# Mutating a minibinder against a SiaC family protein

The target is a SiaC family regulatory phosphoprotein domain-containing protein from Chloracidobacterium, and the sequence used may be one domain of it. The site is mostly helical and mixes charged side chains with nonpolar ones.

Target sequence: MQTLYIEKTKATPRIAFDAATGILNMEGDSYPENAMHFYQPVLDWLSLYLIESFTPITLNFRLDYFNTSSSKCIITILEMVEHAVKAGRTVTLNWHYYEDDDDMREHGEEFAEDFSIPFKFVAIPS

Starting minibinder, 65 residues: MRYRLTKKEFLEILEENKDDEIEIEILEIGDFVYVFAFRKRLDKKGKKEETLLGYYSYDKNEINQ

Folding the sequences together gives this model.
Amino acid sequence: MQTLYIEKTKATPRIAFDAATGILNMEGDSYPENAMHFYQPVLDWLSLYLIESFTPITLNFRLDYFNTSSSKCIITILEMVEHAVKAGRTVTLNWHYYEDDDDMREHGEEFAEDFSIPFKFVAIPS
Amino acid sequence: MRYRLTKKEFLEILEENKDDEIEIEILEIGDFVYVFAFRKRLDKKGKKEETLLGYYSYDKNEINQ
Repeated sequence: MQTLYIEKTKATPRIAFDAATGILNMEGDSYPENAMHFYQPVLDWLSLYLIESFTPITLNFRLDYFNTSSSKCIITILEMVEHAVKAGRTVTLNWHYYEDDDDMREHGEEFAEDFSIPFKFVAIPS
Repeated sequence: MRYRLTKKEFLEILEENKDDEIEIEILEIGDFVYVFAFRKRLDKKGKKEETLLGYYSYDKNEINQ
């Protein structure tokens, strides 16, 4: 299964999902005009990956900003991963936030309340 | 603040926000369907403001039984 790579734009995050290592990275800003159009390839890749592989997953979020329509897509990613966790897969989620960004930290904490995925909160010096 | 709701809780949130503009978005991924509720408002400068109220999900296969 090939690596999924989507180059960062001003409005969309960089996606680097590596099936061989189980390291899944998402970073940057997310406010695409059509969130589902941007995220559909990500969801499709992840759906196949979770079926074909059982390696441990390290999921890294380093988002500077995301709008409400993107949060729907992020939640869907988390739901898919949670189903894998409940089926016995090892997953760690690293939620990165700049030290001075209380809002981004709070978003990660809100997601962690809904999911049984182990979250690690990683402060980034600003 | 929890976004994942039971269907009952989801319907209660719709009723609580019935005077606002509500948009329902539905995603189908694999065997699961996700139903999201967004509240749409304008701020005092006319800029669109959107709030995710919550969502519920169900397994398509359980509905068909």

Every structure and change in binding described here is a prediction, not a measurement. Each design adds mutations to the baseline, the best binder so far.

The starting binder meets the target with an N-terminal loop and three strands. In the loop, Arg4 forms salt bridges with target Glu79 and Glu82, makes backbone-mediated hydrogen bonds with target Asp114, and rests against that residue and its neighbor Phe115. The strands lay leucine, isoleucine and aromatic side chains across the helices, while binder Glu25 pairs with target Lys72.

## The third strand beside target Ile75

Introducing p.Leu52Gln is predicted to lower binding sharply. Binder Leu52 only grazes target Thr68, Ser71 and Ile75, yet with glutamine the complex cannot be modelled reliably. Such light contacts do not explain so large a loss.

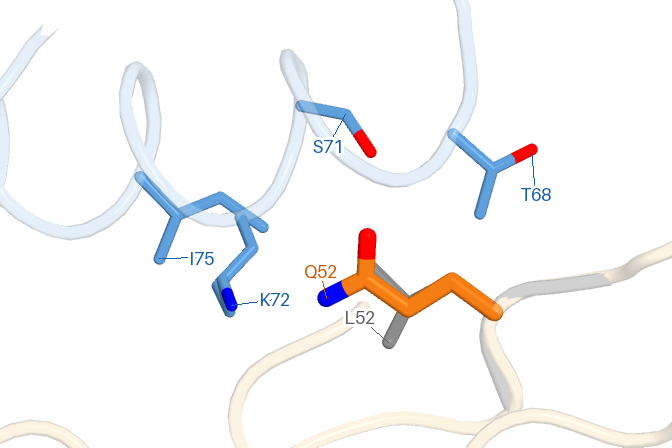
The p.Leu52Gln variant is overlaid on the earlier pose, with the old side chain gray, the new one orange, and target Thr68, Ser71, Lys72 and Ile75 blue. Each close-up shows one of several predicted models, with close polar atoms joined by dashes; only those that persist from model to model count as bonds in the text.

For the binder carrying p.Leu52Asn + p.Tyr55Glu, predicted association is disfavored relative to the baseline. Binder Tyr55 covers target Ile75 and hydrogen-bonds to target Glu79, whereas the variant has no dependable placement. A glutamate facing Glu79 may be repelled, though its effect cannot be separated from the loss of Leu52.

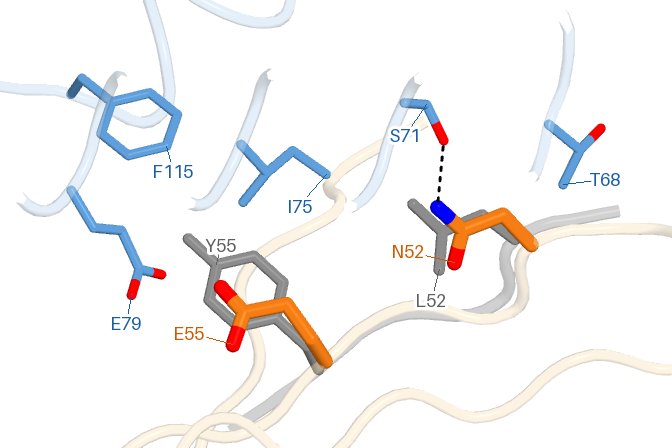
Mutations p.Leu52Asn + p.Tyr55Glu appear with target Thr68, Ser71, Ile75 and Glu79.

## The loop and sheet around target Glu79 and Lys72

In the p.Arg4Tyr variant, predicted recognition of the target is much poorer. No clear binding mode emerges. Tyrosine offers bulk but no positive charge, so it probably cannot replace arginine beside target Glu79 and Glu82.

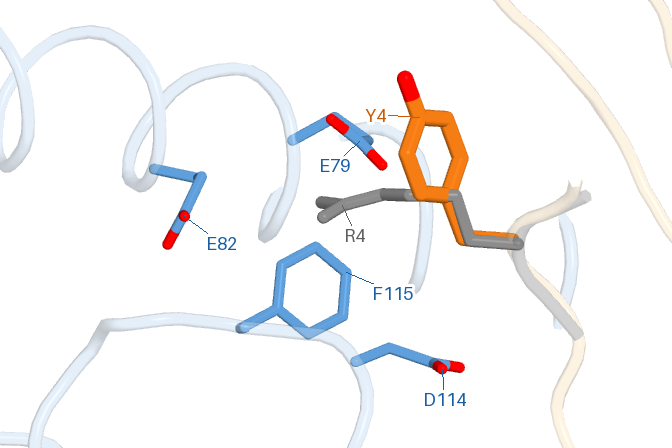
Mutation p.Arg4Tyr is shown with target Glu79, Glu82, Asp114 and Phe115.

With p.Phe32Arg + p.Phe36Tyr, the binder is expected to grip the target less well. Position 32 trades packing against target His83 for a salt bridge to Glu79. Binder Tyr36 hydrogen-bonds to target Thr76 and the Lys72 backbone but lacks phenylalanine's contact with Ile75. Elsewhere, binder Tyr34 and Ser57 gain contacts, while Arg4 loses its bridge to target Glu79 and its packing against Asp114. The new arginine may be competing with Arg4 for the same carboxylate.

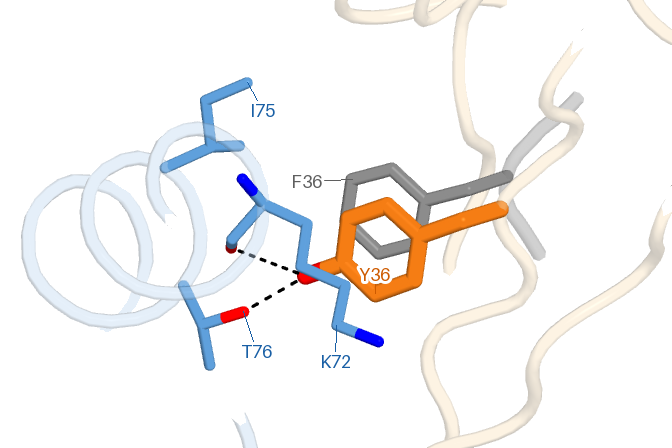
Mutation p.Phe36Tyr is shown with target Lys72, Ile75 and Thr76.

The p.Arg2Lys + p.Arg4Tyr variant is predicted to lose a great deal of affinity. Its position on the target is uncertain. Binder Arg2 only brushes target Asp114 in the baseline, and p.Arg4Tyr is costly alone, so that mutation could account for the result.

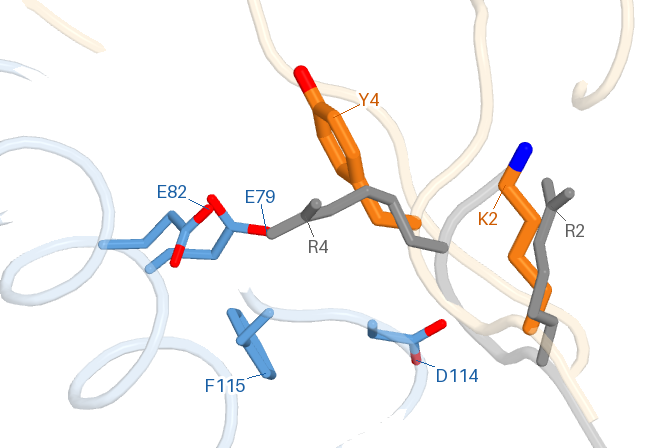
Mutations p.Arg2Lys + p.Arg4Tyr appear with target Glu79, Glu82 and Asp114.

In the p.Met1Val + p.Glu25Thr + p.Phe36Tyr + p.Phe38Tyr variant, the modelled interaction is greatly weakened. Besides changing the lightly engaged Met1, this removes a charge paired with target Lys72 and adds hydroxyls to rings lying against target Thr68, Lys72 and Ile75. No trustworthy complex results, and no single mutation can be blamed.

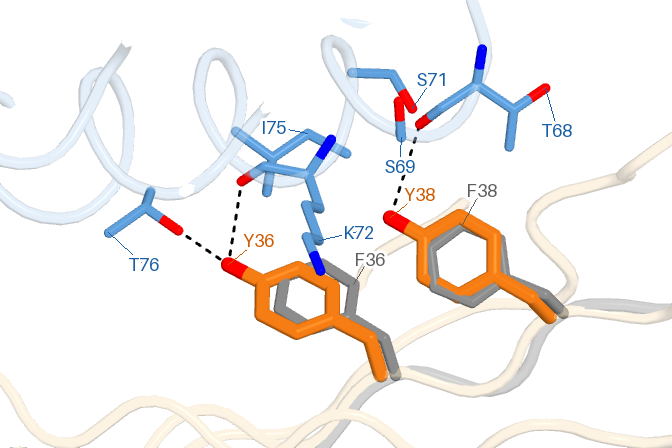
Mutations p.Phe36Tyr + p.Phe38Tyr appear with target Thr68, Lys72, Ile75 and Thr76.

Introducing p.Arg4Asn + p.Tyr34His is predicted to lower binding steeply. The model leaves the pose unresolved. Asparagine lacks arginine's charge and reach, while histidine shrinks a ring that rests on target Glu79, so either could contribute.

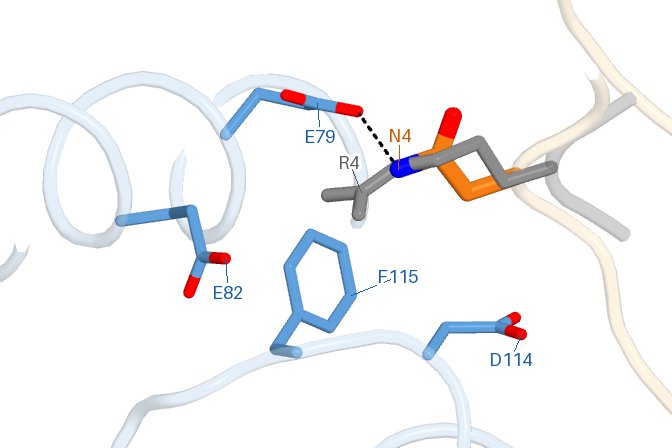
Mutation p.Arg4Asn is shown with target Glu79, Glu82, Asp114 and Phe115.

For the binder carrying p.Tyr34His alone, computed association is on par with the baseline. Histidine keeps the contact with target Glu79 and also meets Thr76, which points to p.Arg4Asn as the likely liability in the preceding pair. The starting binder remains the baseline.

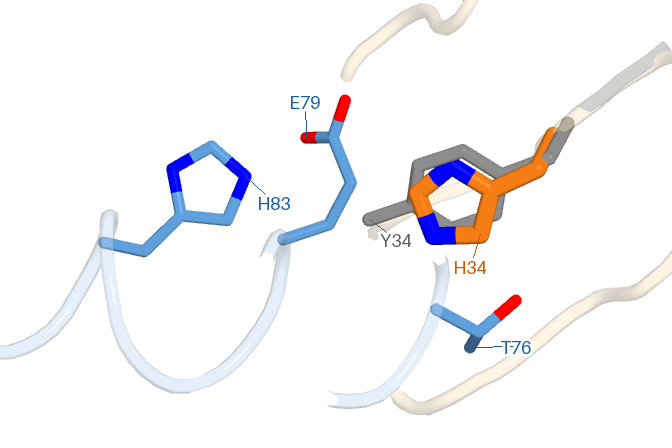
Mutation p.Tyr34His is shown with target Thr76, Glu79 and His83.

## The N-terminus at target Glu110 and Asp114, and the adjoining sheet

In the p.Met1Tyr variant, predicted recognition of the target is better. Methionine hardly reaches target Glu110, whereas tyrosine settles against target Asp114, perhaps because a flat ring offers a broader surface than a flexible chain. In this model, binder Arg2 also forms a salt bridge with target Glu110. This design becomes the baseline.

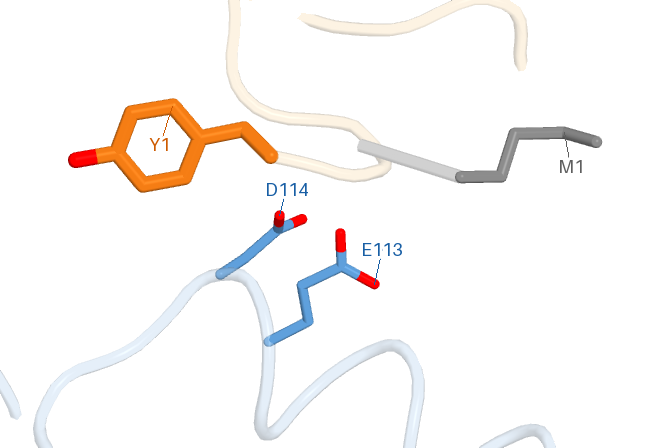
Mutation p.Met1Tyr is shown with target Glu113 and Asp114.

With p.Arg2Lys + p.Glu50Leu, the binder's modelled grip is far worse. Lysine keeps the positive charge but loses the bridge to target Glu110 and the backbone hydrogen bond to Asp114. Binder Leu50 retains a backbone hydrogen bond to target Thr68 but no longer nestles against it. Either loss may matter.

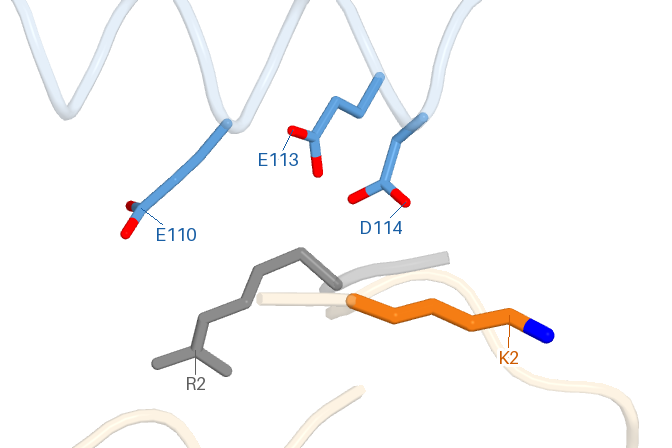
Mutation p.Arg2Lys is shown with target Glu110, Glu113 and Asp114.

The p.Gly30Ile variant is expected to lose much of its affinity. Neither residue makes lasting contact with the target, so the interface offers no explanation. The loop between the first two strands may need a backbone shape that glycine adopts easily and branched isoleucine resists.

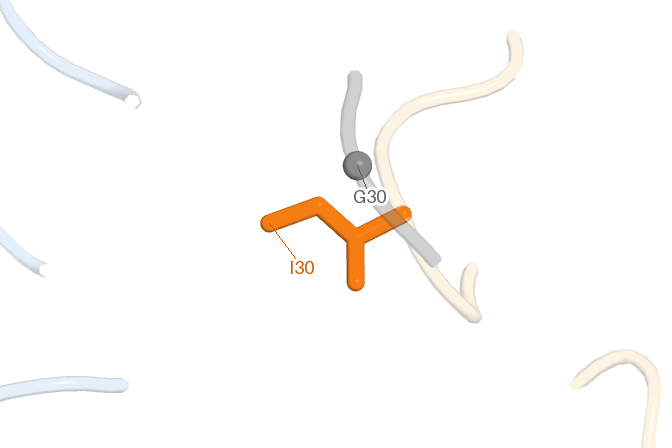
Mutation p.Gly30Ile is shown with no target residue near enough to draw.

In the p.Arg4Asn variant, the computed interaction is severely weakened. The binder finds no convincing orientation. Baseline Arg4 sits close to the like charge of target Lys86, but any relief from removing it seems outweighed by losing its ties to target Glu79, Glu82, Asp114 and Phe115.

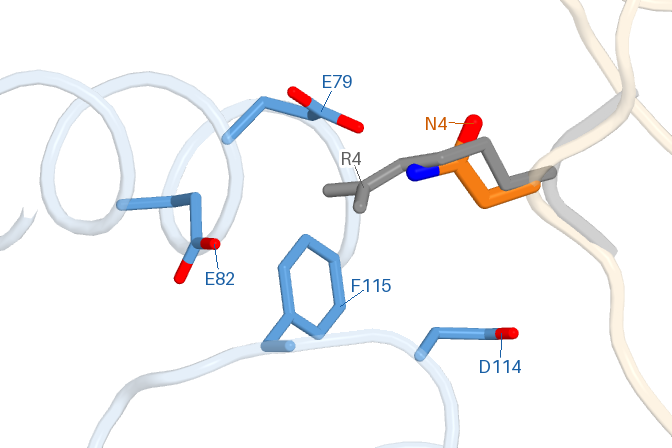
Target Glu79, Glu82, Asp114 and Phe115 are drawn around p.Arg4Asn.

Introducing p.Arg4Val + p.Phe32Tyr + p.Phe36Tyr + p.Ser57Asp is predicted to lower binding drastically. The new contacts cannot be assigned. The rings facing target His83, Lys72 and Ile75 become more polar, and the binder loses a positive charge and gains a negative one. That shift plausibly suits the acidic patch around target Glu79 poorly.

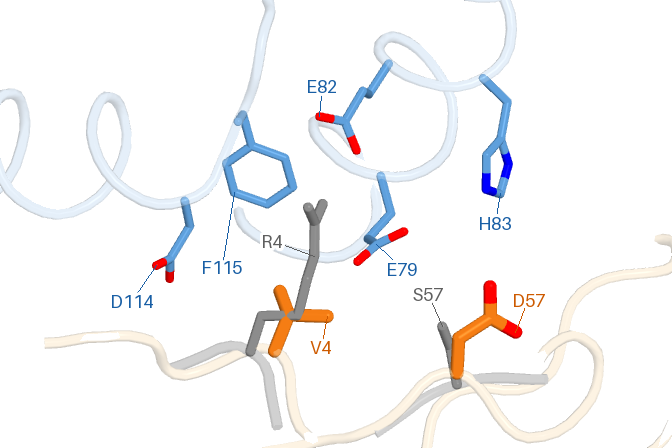
Mutations p.Arg4Val + p.Ser57Asp are overlaid on the earlier pose beside target Glu79, Glu82, His83 and Asp114.

For the binder carrying p.Arg2Tyr + p.Phe32Trp, predicted association is favored over the baseline. Binder Tyr2 replaces the salt bridge to target Glu110 with a hydrogen bond, keeping the packing there and the backbone bond to Asp114. Binder Trp32 presents a larger ring to target His83. Either mutation could supply the gain, and both join Tyr1 in the baseline.

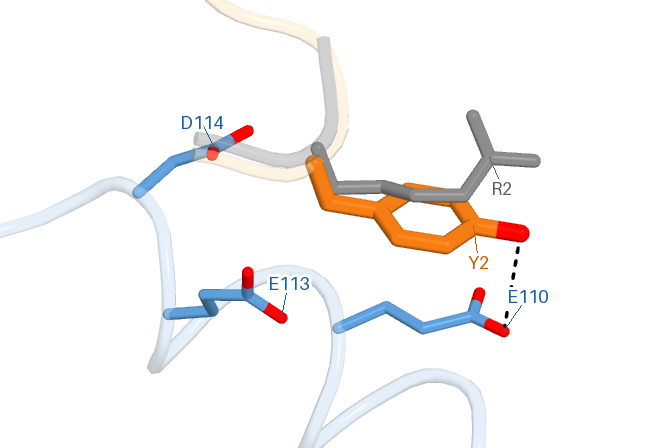
Mutation p.Arg2Tyr is shown with target Glu110, Glu113 and Asp114.

In the p.Tyr1Phe variant, modelled recognition is far poorer. Both rings lie against target Asp114, so the contacts leave the drop unexplained. The tyrosine hydroxyl may be better suited to these polar, acidic surroundings.

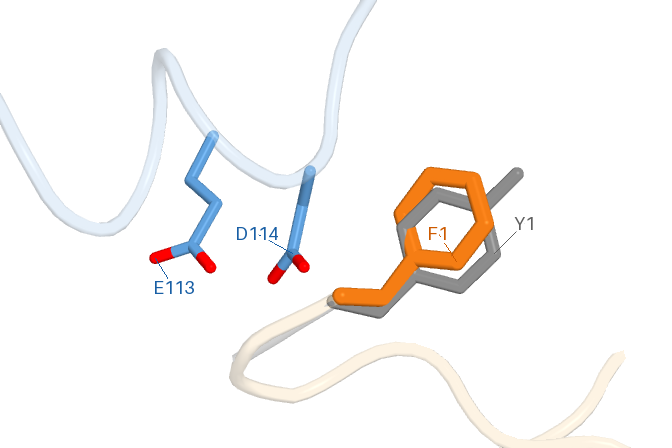
Mutation p.Tyr1Phe is shown with target Glu113 and Asp114.

## Across the site, from target Thr68 to Glu110

With p.Leu27Gly + p.Glu50Ala, the binder is predicted to hold the target far less firmly. No credible arrangement is found. The mutations strip away side chains that cover target Met36 and Thr76 (Leu27) and target Thr68 (Glu50), and glycine may also loosen the first strand.

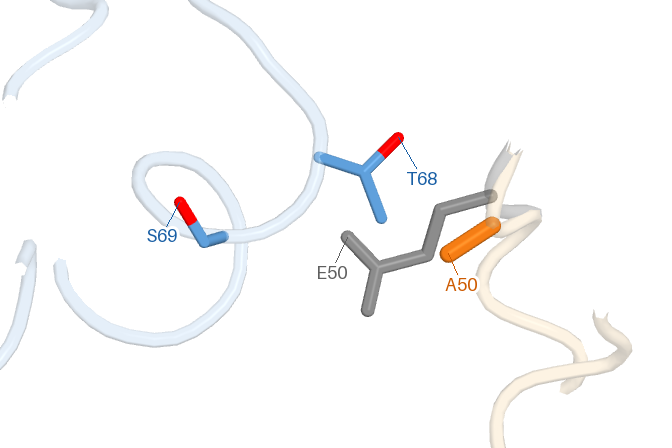
Mutation p.Glu50Ala is shown with target Thr68 and Ser69.

The p.Tyr2Arg + p.Tyr3Met + p.Tyr34Lys + p.Tyr55Arg variant suffers a large loss of predicted affinity. Its bound geometry is undetermined. In the baseline, Tyr2 engages target Glu110, Tyr3 covers target Ile75 and Phe111, and Tyr34 and Tyr55 both lean on target Glu79. Flexible replacements probably sacrifice ring packing, and added positive charge is evidently not enough despite the nearby acids.

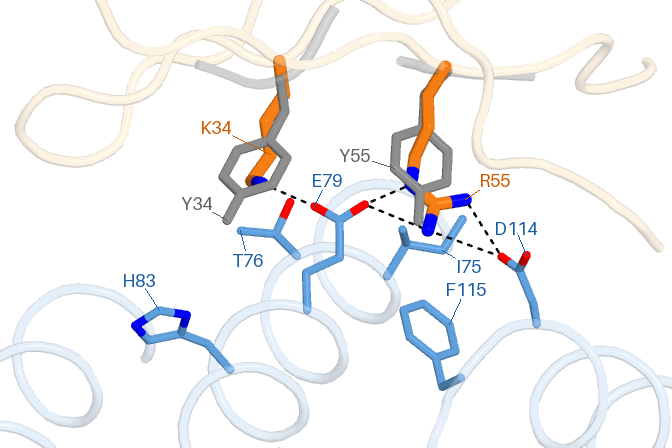
Mutations p.Tyr34Lys + p.Tyr55Arg appear with target Ile75, Thr76, Glu79 and His83.

In the p.Arg4Tyr + p.Trp32Ser + p.Tyr34Asn + p.Glu50Gln variant, the predicted interaction is much weaker. The binder cannot be placed with confidence. The mutation at Arg4 may suffice, given its earlier effect alone, but this design also removes the rings beside target His83 and alters the residue facing target Thr68.

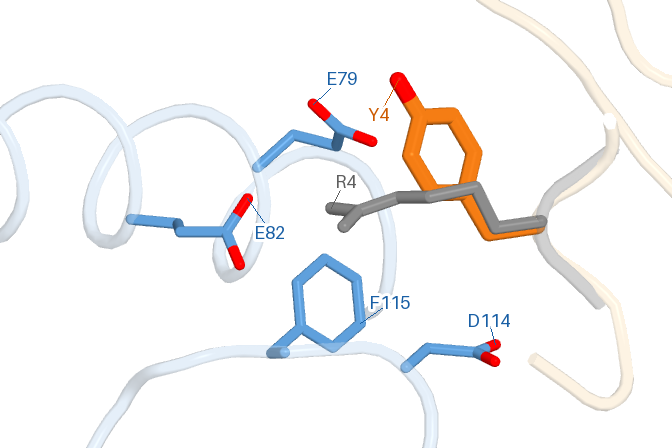
Mutation p.Arg4Tyr is overlaid on the earlier pose beside target Glu79, Glu82, Asp114 and Phe115.

Introducing p.Tyr2Arg + p.Phe38Thr + p.Lys48Leu + p.Ser57Gln is predicted to raise binding. Binder Arg2 regains its salt bridge to target Glu110 and also lies along Glu113. Where Ser57 scarcely reaches target Glu79, the longer glutamine hydrogen-bonds to both Glu79 and His83. Binder Thr38 gives up most of phenylalanine's contact with target Thr68 and Lys72, and position 48 has no steady partner before or after.

Elsewhere, binder Tyr3 gains a hydrogen bond to target Glu110, and binder Glu23 pairs with target Lys72. Arg4 loses its bridge to target Glu82 but also its closeness to Lys86. The new polar contacts plausibly drive the gain, although no mutation is isolated. All four are carried forward.

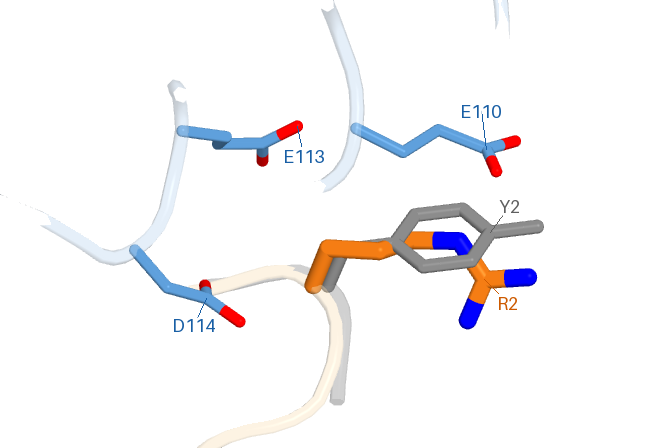
Mutation p.Tyr2Arg is shown with target Glu110, Glu113 and Asp114.

## The whole interface

The best design carries p.Met1Tyr + p.Phe32Trp + p.Phe38Thr + p.Lys48Leu + p.Ser57Gln, with position 2 back at its original arginine. It is predicted to bind far better than the starting binder, and its interface is modelled with confidence.

Final sequence: YRYRLTKKEFLEILEENKDDEIEIEILEIGDWVYVFATRKRLDKKGKLEETLLGYYQYDKNEINQ

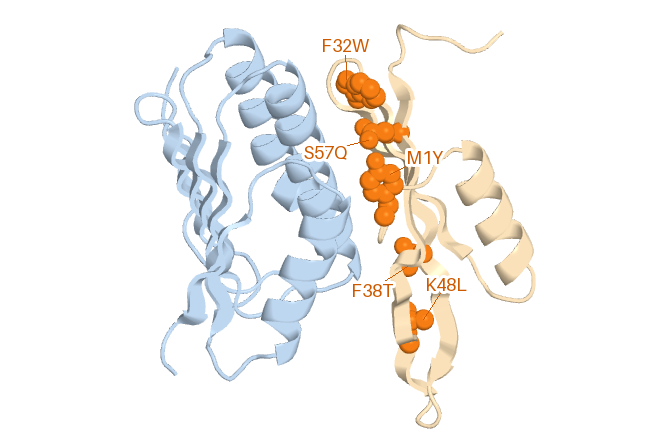
The final complex shows the target in pale blue and the binder in pale orange, with side chains that differ from the start as orange spheres.

The predictions favor an N-terminal loop fastened to target Asp114 through backbone hydrogen bonds, with tyrosine at position 1 and a long, cationic Arg4 reaching target Glu79. Position 2 can engage target Glu110 with arginine or tyrosine, and Tyr3 covers target Ile75 and Phe111.

On the sheet, they favor rings at binder positions 32, 34, 36 and 55 along the target helix from Lys72 to His83, with histidine tolerated at 34. The best design also sets nonpolar Leu27 and Ile29 against target Met36, Leu43 and Met80, acidic Glu23 and Glu25 at target Lys72, Glu50 at target Thr68, and Gln57 between target Glu79 and His83, though none of these is tested alone.

The predictions argue against replacing binder Arg4, removing the hydroxyl of Tyr1, putting a bulky branched residue at Gly30, or making Leu52 polar. They also disfavor the designs that trade interface rings for charged side chains, even where the charge looks complementary to the target.